# Reading a nanobody interface, one substitution at a time

The target is a DUF4258 domain-containing protein from Entotheonella, possibly one domain of a longer sequence: MQWPDWWEWELEISPHVEKRMGDRDFTEIDLRTMLENADAYRTDVVEGRWLIETQHRRNRWHVIVEPDPVESLLVVITAYPVDR

The starting nanobody, numbered sequentially along its chain: QVQLVESGGGSVQAGGSLRLSCAASGSISRIYNAGWYRQAPGKQRELVAAIFGPDYTDYADFVKGRFTISRDNAKNTVYLQMNSLKPEDTAVYYCKAVIYLSSGGSDNASYWGQGTQVTVSS

Modelled complex:
């Protein structure tokens, strides 16, 4: 898999994702593992945001990210399981 | 082929409300991420609202508080509830969505609808 340059940027976790981790929906380790194991990426409905395809606990998941080139950060916007 | 179809546009007096709908064709396709855009004559198309997954929403500053994006997974439909409409909201409104196909092929490319006209008179 050939990833864009921003794939290697430092992660920043959005307030929405921080709340979900505080609510125990998933941990930061789960999120980083999902990103490390991702198998595809695509543009999303908002310019500058990308849909990352992965899996977690035998379910498909999407992770939505937004590269911030000014700060060289990869912002994690949200993550959710894909219904079958 | 997957198609997005907008509906619910029309003419309304300032202060009125409209609800736009965006439905994906085929009972086996699912909208996961969607955005509403608008374009007035002579202007660039601009984001109005977006929804990502089950509960993350984002709004352009100019419409925040007046419009609400939502999704009904059972109907595979995305809505834009528009309240307190102003003449400046007059535009063609477009749905853009990422569609997951349950037939085993993933086609997460974004799709555009044909647009629906919203006209707000003073």
């Amino acid at each position: 898999m050939q990833w864009p340059d921003w794939w290697e940027w430092e992660l920043e976790i959005s307030p929405h994702v921080e709340k979900r981790m505080g609510d125990r929906d998933f941990t930061e380790i789960d999120l980083r593992t999902m990103l490390e194991n991702a198998d595809a990426y695509r543009t999303d409905v908002v310019e500058g945001r990308w849909l990352i395809e992965t899996q977690h606990r035998r379910n498909r998941w999407h992770v939505i990210v937004e590269p911030d080139p000014v700060e060289s950060l990869l912002v994690v916007i949200t993550a959710y399981p894909v219904d079958r | 082929q997957v198609q997005l179809v907008e509906s619910g546009g029309g003419s309304v007096q300032a202060g009125g409300s409209l609800r736009l709908s965006c439905a994906a064709s085929g009972s086996i396709s699912r909208i996961y991420n969607a955005g509403w855009y608008r374009q007035a004559p002579g202007k660039q198309r601009e984001l109005v609202a977006a929804i990502f997954g089950p509960d993350y929403t984002d709004y352009a500053d100019f419409v925040k508080g007046r419009f609400t994006i939502s999704r009904d997974n059972a109907k595979n439909t995305v809505y834009l509830q528009m309240n307190s409409l102003k003449p400046e909201d007059t535009a063609v409104y477009y749905c853009k969505a990422v569609i997951y196909l349950s037939s085993g092929g993933s086609d997460n490319a974004s799709y555009w609808g044909q647009g629906t006209q919203v006209t707000v008179s003073s």

Every structure and every effect on binding described here is computed from models, and none has been tested at the bench.

## 1. Histidine in place of Asn33

Asn33, in the nanobody's CDR1, hydrogen-bonds with the target's Asp44 and Tyr80 and rests against Asp44 and Val45. What happens when a larger, ring-bearing side chain takes its place?

Result: the design scores level with the start, which remains the working design. His33 keeps both hydrogen bonds and also reaches Leu51 and Ile64, while the binder's Asp55 forms a salt bridge with the target's Arg20. The contacts don't explain why this extra reach brings no gain.

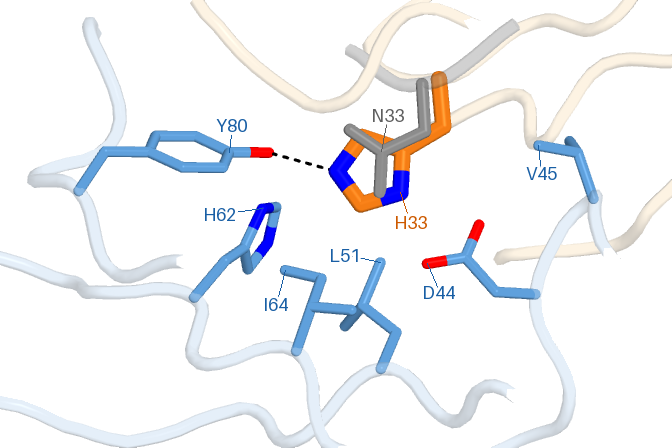
Histidine in place of Asn33 (old side chain gray, new one orange), with the target's Asp44, Val45, Leu51, His62, Ile64 and Tyr80 in blue. In every panel, a dashed line is a polar contact in that particular model; the description keeps to bonds found in a majority of the models.

## 2. Lysine in place of Arg30, glutamate in place of Asp58, proline in place of Asn108

Arg30 (CDR1) pairs with the target's Asp83 and hydrogen-bonds to the backbone of Arg84. Asp58 (CDR2) forms a salt bridge with Arg49, and Asn108 (CDR3) leans on Arg42. Can like-charged swaps at two positions and a stiffer residue at the third improve on this?

Result: the design scores above the start and becomes the working design, carrying all three substitutions. Lys30 keeps the salt bridge but loses the backbone bond, and Glu58 still pairs with Arg49. Pro108 hydrogen-bonds to Arg42 through its own backbone and also touches Glu53. Proline's rigidity may help hold the loop there, but the three changes are not separated.

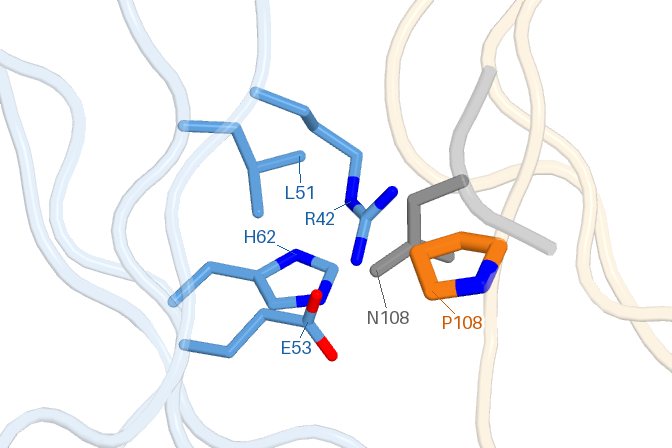
Proline in place of Asn108, with the target's Arg42, Leu51, Glu53 and His62.

## 3. Aspartate in place of Gly53, aspartate in place of Glu58, valine in place of Ala97

Gly53 (CDR2) only grazes the target's Tyr80, Glu58 holds the salt bridge with Arg49, and Ala97 (CDR3) just meets Val45. Is there room here for a new charge and a little more bulk?

Result: this scores far below the working design, which stays as it was. Asp58 keeps its salt bridge and Val97 changes little. Asp53 gains a backbone hydrogen bond to Thr78 and contact with Tyr80, yet neighboring Pro54 loses Tyr80 and Tyr32 loses His62. A bulkier, charged residue in place of glycine may disturb the loop, though the set doesn't prove it.

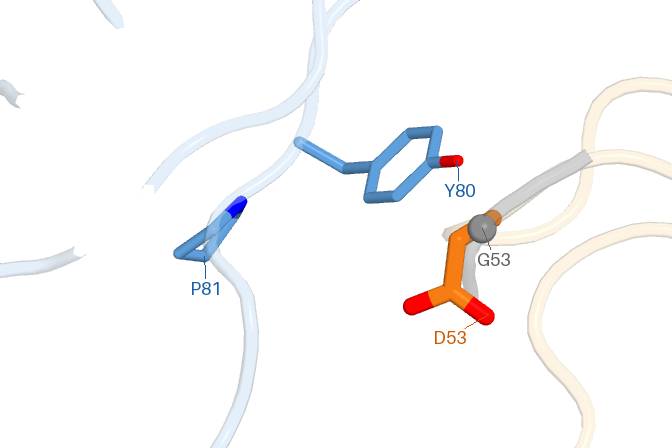
Aspartate in place of Gly53, with the target's Tyr80 and Pro81.

## 4. Aspartate in place of Asn33

Asn33 still bonds with the target's Asp44 and Tyr80. What does a negative charge do beside Asp44, which is negative too?

Result: the design scores above the working design and replaces it. Asp33 keeps its hydrogen bond with Tyr80 and its contact with Asp44 and Val45, but gives up the bond with Asp44 for a like-charge neighbor. Nearby, Phe52 regains Asp44 and Tyr56 regains Ile77. Like charges should repel, so the contacts at position 33 itself don't account for the gain.

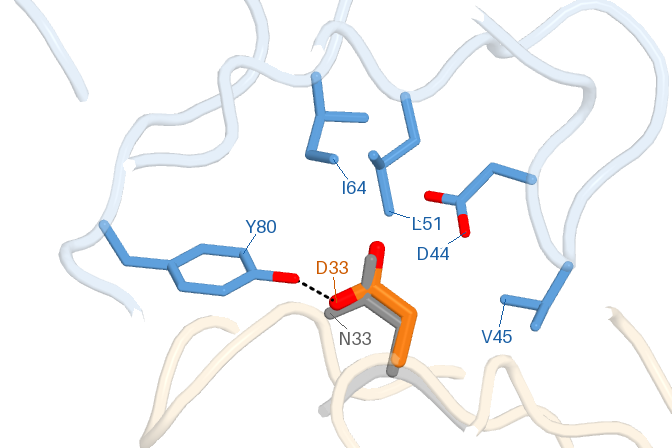
Aspartate in place of Asn33, with the target's Asp44, Val45, Leu51, Ile64 and Tyr80.

## 5. Leucine in place of Asp33, leucine in place of Gly53, aspartate in place of Glu58

Asp33 bonds with the target's Tyr80, Gly53 sits lightly near the same tyrosine, and Glu58 pairs with Arg49. Would greasy side chains do better at the first two positions?

Result: the design falls far below the working design, which is kept. The model cannot place this complex reliably, so there are no new contacts to read. Leucine cannot hydrogen-bond with Tyr80 through its side chain, which may contribute, but the three substitutions came together.

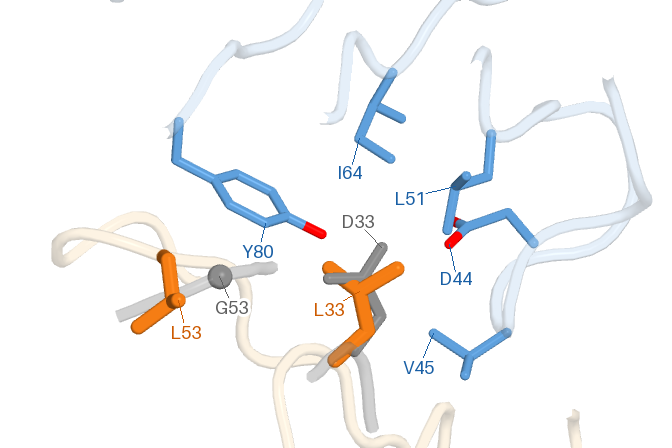
Leucine in place of Asp33 and of Gly53, with the target's Asp44, Val45, Leu51, Ile64 and Tyr80.

## 6. Tyrosine in place of Lys96

Lys96, in CDR3, lies against the target's Val45. Does an aromatic ring cover that valine any better?

Result: the two score alike, and the working design is unchanged. Tyr96 also lies against Val45. Elsewhere Ser110 gains a hydrogen bond with Arg42, while Pro108 loses its side contact with that residue. Either side chain seems able to cover Val45, which would fit the even score.

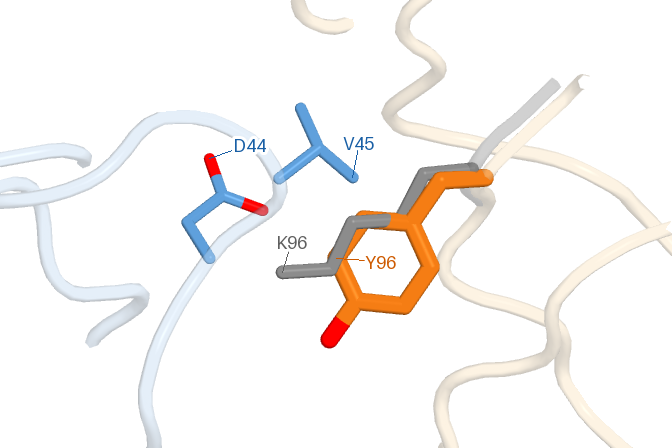
Tyrosine in place of Lys96, with the target's Asp44 and Val45.

## 7. Asparagine in place of Asp33, methionine in place of Ala34, asparagine in place of Pro108

Asp33 bonds with the target's Tyr80, Ala34 (CDR1) just meets Val45, and Pro108 holds Arg42 through its backbone. How does the interface respond when all three change?

Result: it scores below the working design, which carries on. Asn33 bonds with both Asp44 and Tyr80, and Met34 adds nothing notable. Asn108 has no lasting contact with the target, so the bond to Arg42 is gone. That loss may matter, but the set cannot single it out.

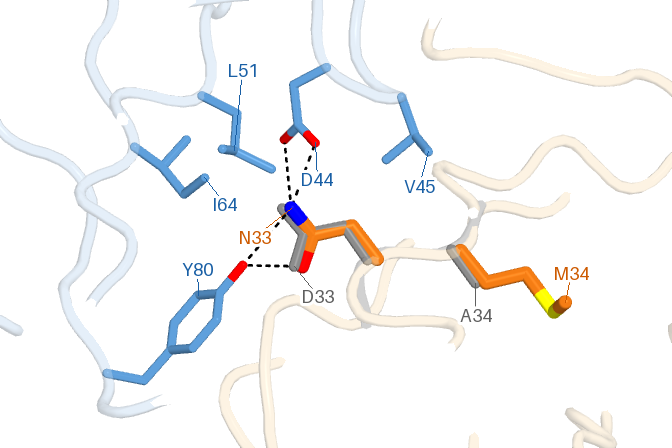
Asparagine in place of Asp33 and methionine in place of Ala34, with the target's Asp44, Val45, Leu51, Ile64 and Tyr80.

## 8. Phenylalanine in place of Ser29, arginine in place of Lys30, glycine in place of Tyr100

Ser29 (CDR1) has no stable contact, and Lys30 only skims the target's Asp83 and Arg84. Tyr100 (CDR3) hydrogen-bonds with Glu53 and His62 and lies against Arg60 and His62. What becomes of the interface without that tyrosine?

Result: the design scores above the working design and takes over, with all three substitutions. Phe29 and Gly100 make no lasting contact, while Arg30 hydrogen-bonds to the backbone of Arg84. That bond is the one visible gain, and it doesn't clearly outweigh what Tyr100 gave up, so the result remains largely unexplained.

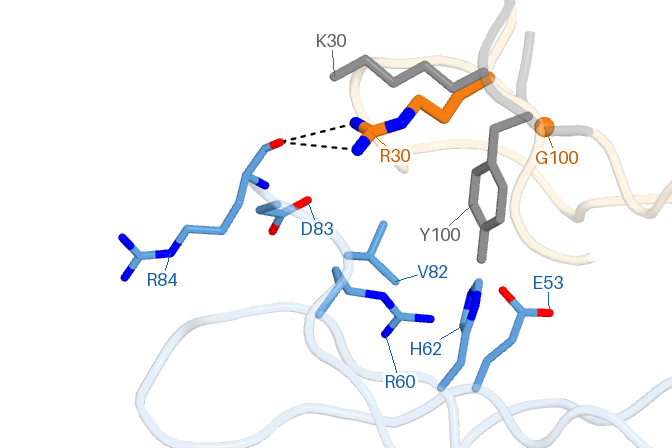
Arginine in place of Lys30 and glycine in place of Tyr100, with the target's Glu53, Arg60, His62, Val82, Asp83 and Arg84.

## 9. Tryptophan in place of Tyr32, glutamate in place of Asp33, asparagine in place of Phe52

Tyr32 (CDR1) rests on the target's His62 and Val82, and Asp33 bonds with Tyr80. Phe52 (CDR2) covers Asp44, Val45, Val46, Arg49 and Ile64. Can a wider ring, a longer acid and a polar side chain do these jobs?

Result: the design scores below the working design, which stands. Trp32 trades Val82 for Glu53, and Glu33 keeps the Tyr80 bond while reaching Leu51. Asn52 bonds with Asp44 but no longer covers Val45 or Val46. A small polar group probably suits those valines poorly, though blame cannot be assigned within the set.

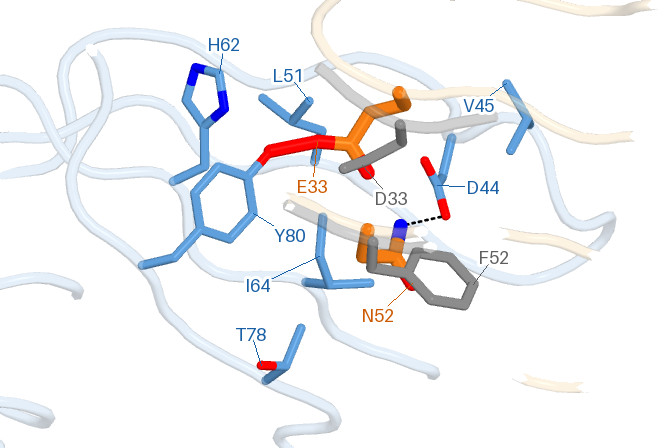
Glutamate in place of Asp33 and asparagine in place of Phe52, with the target's Asp44, Val45, Leu51, His62, Ile64, Thr78 and Tyr80.

## 10. Asparagine in place of Gly35, leucine in place of Tyr56, arginine in place of Lys96

Gly35 (CDR1) comes close to the target's Val45, where Lys96 also rests. Tyr56 (CDR2) lies against His16, Ile77 and Thr78. Is a greasy but ringless side chain enough at position 56?

Result: the score drops far below that of the working design, which is retained. No dependable placement emerges, so the new contacts are unknown. Losing the aromatic ring at 56 is one plausible cause, and added bulk at 35 is another.

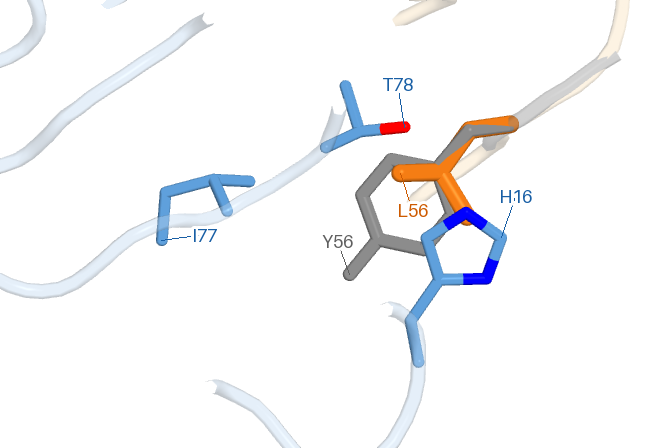
Leucine in place of Tyr56, laid onto the earlier design's pose, with the target's His16, Ile77 and Thr78.

## 11. Glutamate in place of Asp33, leucine in place of Pro54, isoleucine in place of Tyr56

Asp33 bonds with the target's Tyr80, against which Pro54 (CDR2) also sits, and Tyr56 spans His16, Ile77 and Thr78. Do these three aliphatic or lengthened side chains hold the same ground?

Result: far below the working design, which does not change. Glu33 keeps its bond with Tyr80, but Leu54 finds no stable contact and Ile56 touches only His16. Phe52 also loses Asp44, Arg49 and Ile64. Isoleucine is smaller than tyrosine and has no ring, which may explain part of the lost coverage.

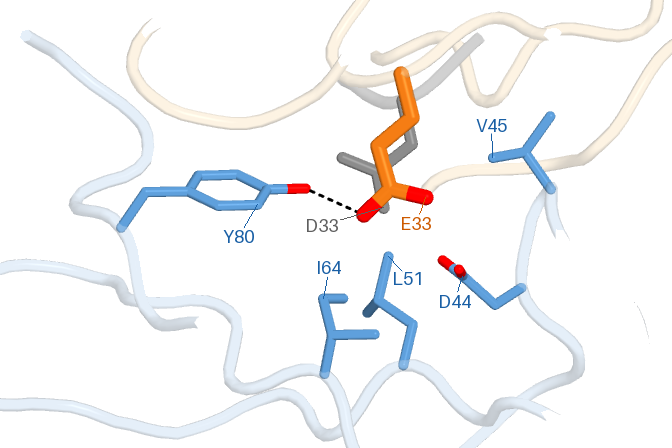
Glutamate in place of Asp33, with the target's Asp44, Val45, Leu51, Ile64 and Tyr80.

## 12. Asparagine in place of Asp33

Asp33 sits near the target's Asp44 and bonds with Tyr80. With nothing else altered, does removing the charge help?

Result: the design scores below the working design, which keeps Asp33. Asn33 bonds with both Asp44 and Tyr80 and still touches Val45. On paper these contacts look at least as good, so they don't explain the drop.

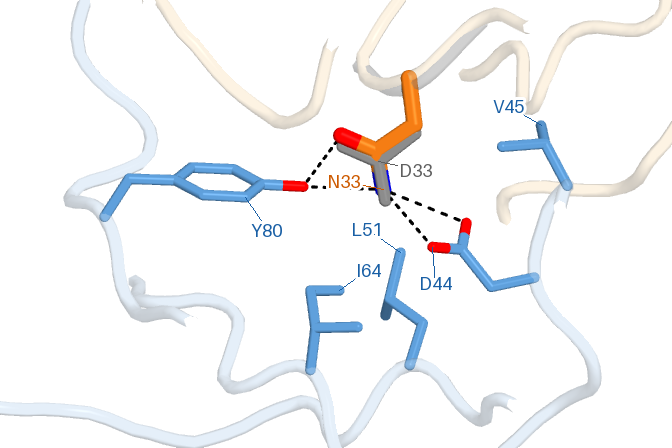
Asparagine in place of Asp33, with the target's Asp44, Val45, Leu51, Ile64 and Tyr80.

## 13. Tyrosine in place of Phe52, lysine in place of Tyr56, aspartate in place of Gly104

Phe52 covers the target's Val45 and Val46 and their neighbors, Tyr56 lies against His16, Ile77 and Thr78, and Gly104 (CDR3) passes near Arg60 and Val82. What do a hydroxyl and two charges do here?

Result: the design lands far below the working design, which remains. The complex again has no trustworthy placement. Lysine replaces a ring with a flexible charged chain beside Ile77, a likely handicap, but one not isolated here.

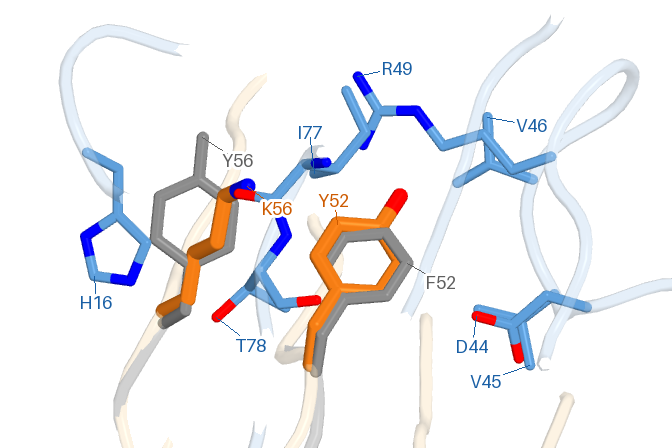
Tyrosine in place of Phe52 and lysine in place of Tyr56, laid onto the earlier design's pose, with the target's His16, Asp44, Val45, Val46, Arg49, Ile77 and Thr78.

## 14. Proline in place of Arg30, serine in place of Phe52, alanine in place of Gly53

Arg30 bonds to the backbone of the target's Arg84, Phe52 fills the space around Val45 and Val46, and Gly53 skirts Tyr80. Can the interface hold with a much smaller residue at 52?

Result: it scores far below the working design, which is kept. The whole pose shifts. Pro30 has no lasting contact, Ser52 only brushes Thr78 and Tyr80, and Ala53 rests on Tyr80. Pro108 also loses its bond to Arg42. Serine is probably too small to replace phenylalanine's coverage, though other changes came with it.

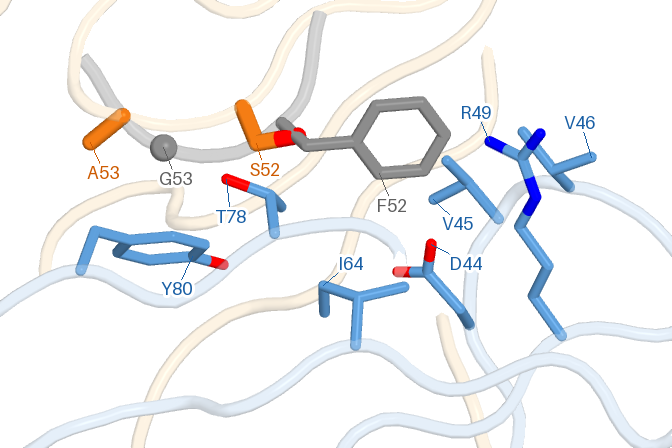
Serine in place of Phe52 and alanine in place of Gly53, with the target's Asp44, Val45, Val46, Arg49, Ile64, Thr78 and Tyr80.

## 15. Valine in place of Ala50, tyrosine in place of Phe52, threonine in place of Ser106

Ala50 (CDR2) lightly meets the target's Val46, Phe52 covers that valine and its surroundings, and Ser106 (CDR3) approaches Glu53. Does one added hydroxyl at position 52 pay its way?

Result: the design scores below the working design, which continues. Tyr52 hydrogen-bonds with Asp44 and Arg49 but leaves Val45 and Val46, although Val50 now rests on Val46. Pro54 loses Tyr80, and Thr106 has no steady partner. The polar hydroxyl may draw the ring away from the greasy patch.

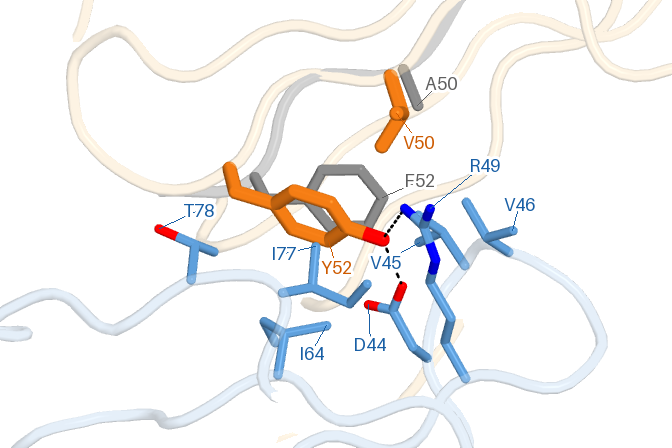
Tyrosine in place of Phe52 and valine in place of Ala50, with the target's Asp44, Val45, Val46, Arg49, Ile64, Ile77 and Thr78.

## 16. Glycine in place of Tyr56

Tyr56 rests on the target's His16, Ile77 and Thr78. How much depends on this one side chain?

Result: the score is far below that of the working design, which keeps its tyrosine. The model finds no reliable pose. Glycine has no side chain to cover those three residues, and because nothing else changed, the loss traces to position 56.

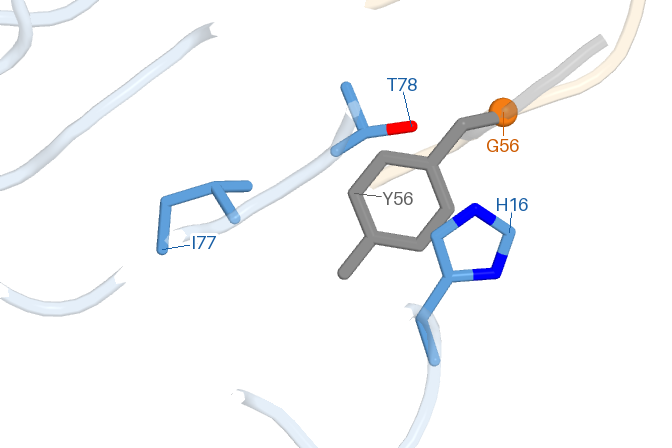
Glycine in place of Tyr56, laid onto the earlier design's pose, with the target's His16, Ile77 and Thr78.

## 17. Phenylalanine in place of Tyr32, tyrosine in place of Pro108, histidine in place of Ser110

Tyr32 rests on the target's His62 and Val82, Pro108 holds Arg42 through its backbone and touches Glu53, and Ser110 (CDR3) lies near Thr43 and Asp44. Do larger side chains at 108 and 110 add anything?

Result: the design scores level with the working design, which is not replaced. Phe32 keeps both of its contacts. Tyr108 spreads over Arg42, Leu51, Glu53 and His62 and bonds with His62, but the backbone bond to Arg42 is lost. His110 bonds with Thr43. Gains and losses may simply cancel.

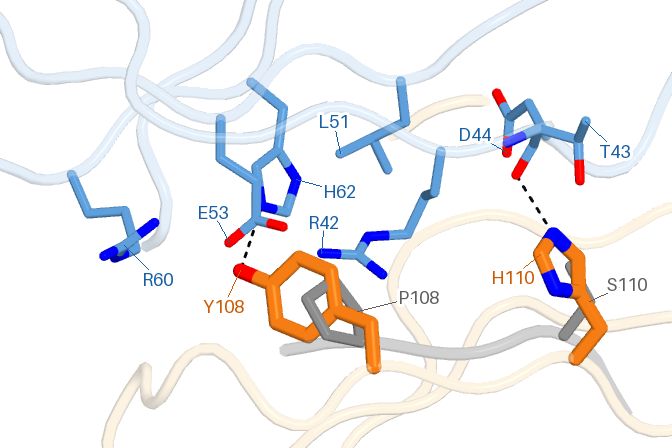
Tyrosine in place of Pro108 and histidine in place of Ser110, with the target's Arg42, Thr43, Asp44, Leu51, Glu53, Arg60 and His62.

## The best design

The overall best is the design from section 8. It differs from the start by Phe29, Asp33, Glu58, Gly100 and Pro108, with Arg30 back to its original identity. It scores far above the start, and its modeled interface is confident.

The final sequence: QVQLVESGGGSVQAGGSLRLSCAASGSIFRIYDAGWYRQAPGKQRELVAAIFGPDYTEYADFVKGRFTISRDNAKNTVYLQMNSLKPEDTAVYYCKAVIGLSSGGSDPASYWGQGTQVTVSS

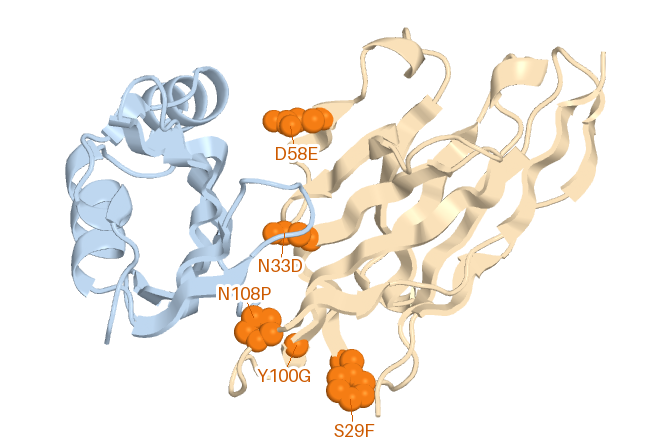
The whole final complex, target pale blue and binder pale orange, with the side chains that differ from the start as orange spheres.

## What this target wants from a binder

The predictions favor an aromatic anchor at position 56, against His16, Ile77 and Thr78. Glycine alone there is far worse, and leucine, isoleucine and lysine all appear in sets that fail badly. Position 52 favors phenylalanine over Val45, Val46 and Ile64. Asparagine, serine and tyrosine each sit in losing sets, even where they gain hydrogen bonds.

At 33, aspartate beats asparagine in both single-substitution comparisons, for reasons the contacts don't show. Glutamate and leucine appear there only in losing sets. An acid at 58 pairs with Arg49. Glutamate is the one carried forward, though it was never tested alone against aspartate.

Position 53 is best left as glycine, since aspartate, leucine and alanine all came with large losses, never in isolation. Proline at 108 and arginine at 30 are reasonable choices with less certain support. Position 96 is tolerant, with lysine and tyrosine scoring alike.

The broader lesson is to protect the ring contacts first and to distrust a simple tally: adding contacts did not reliably raise the score, and giving up those of Tyr100 came with a gain.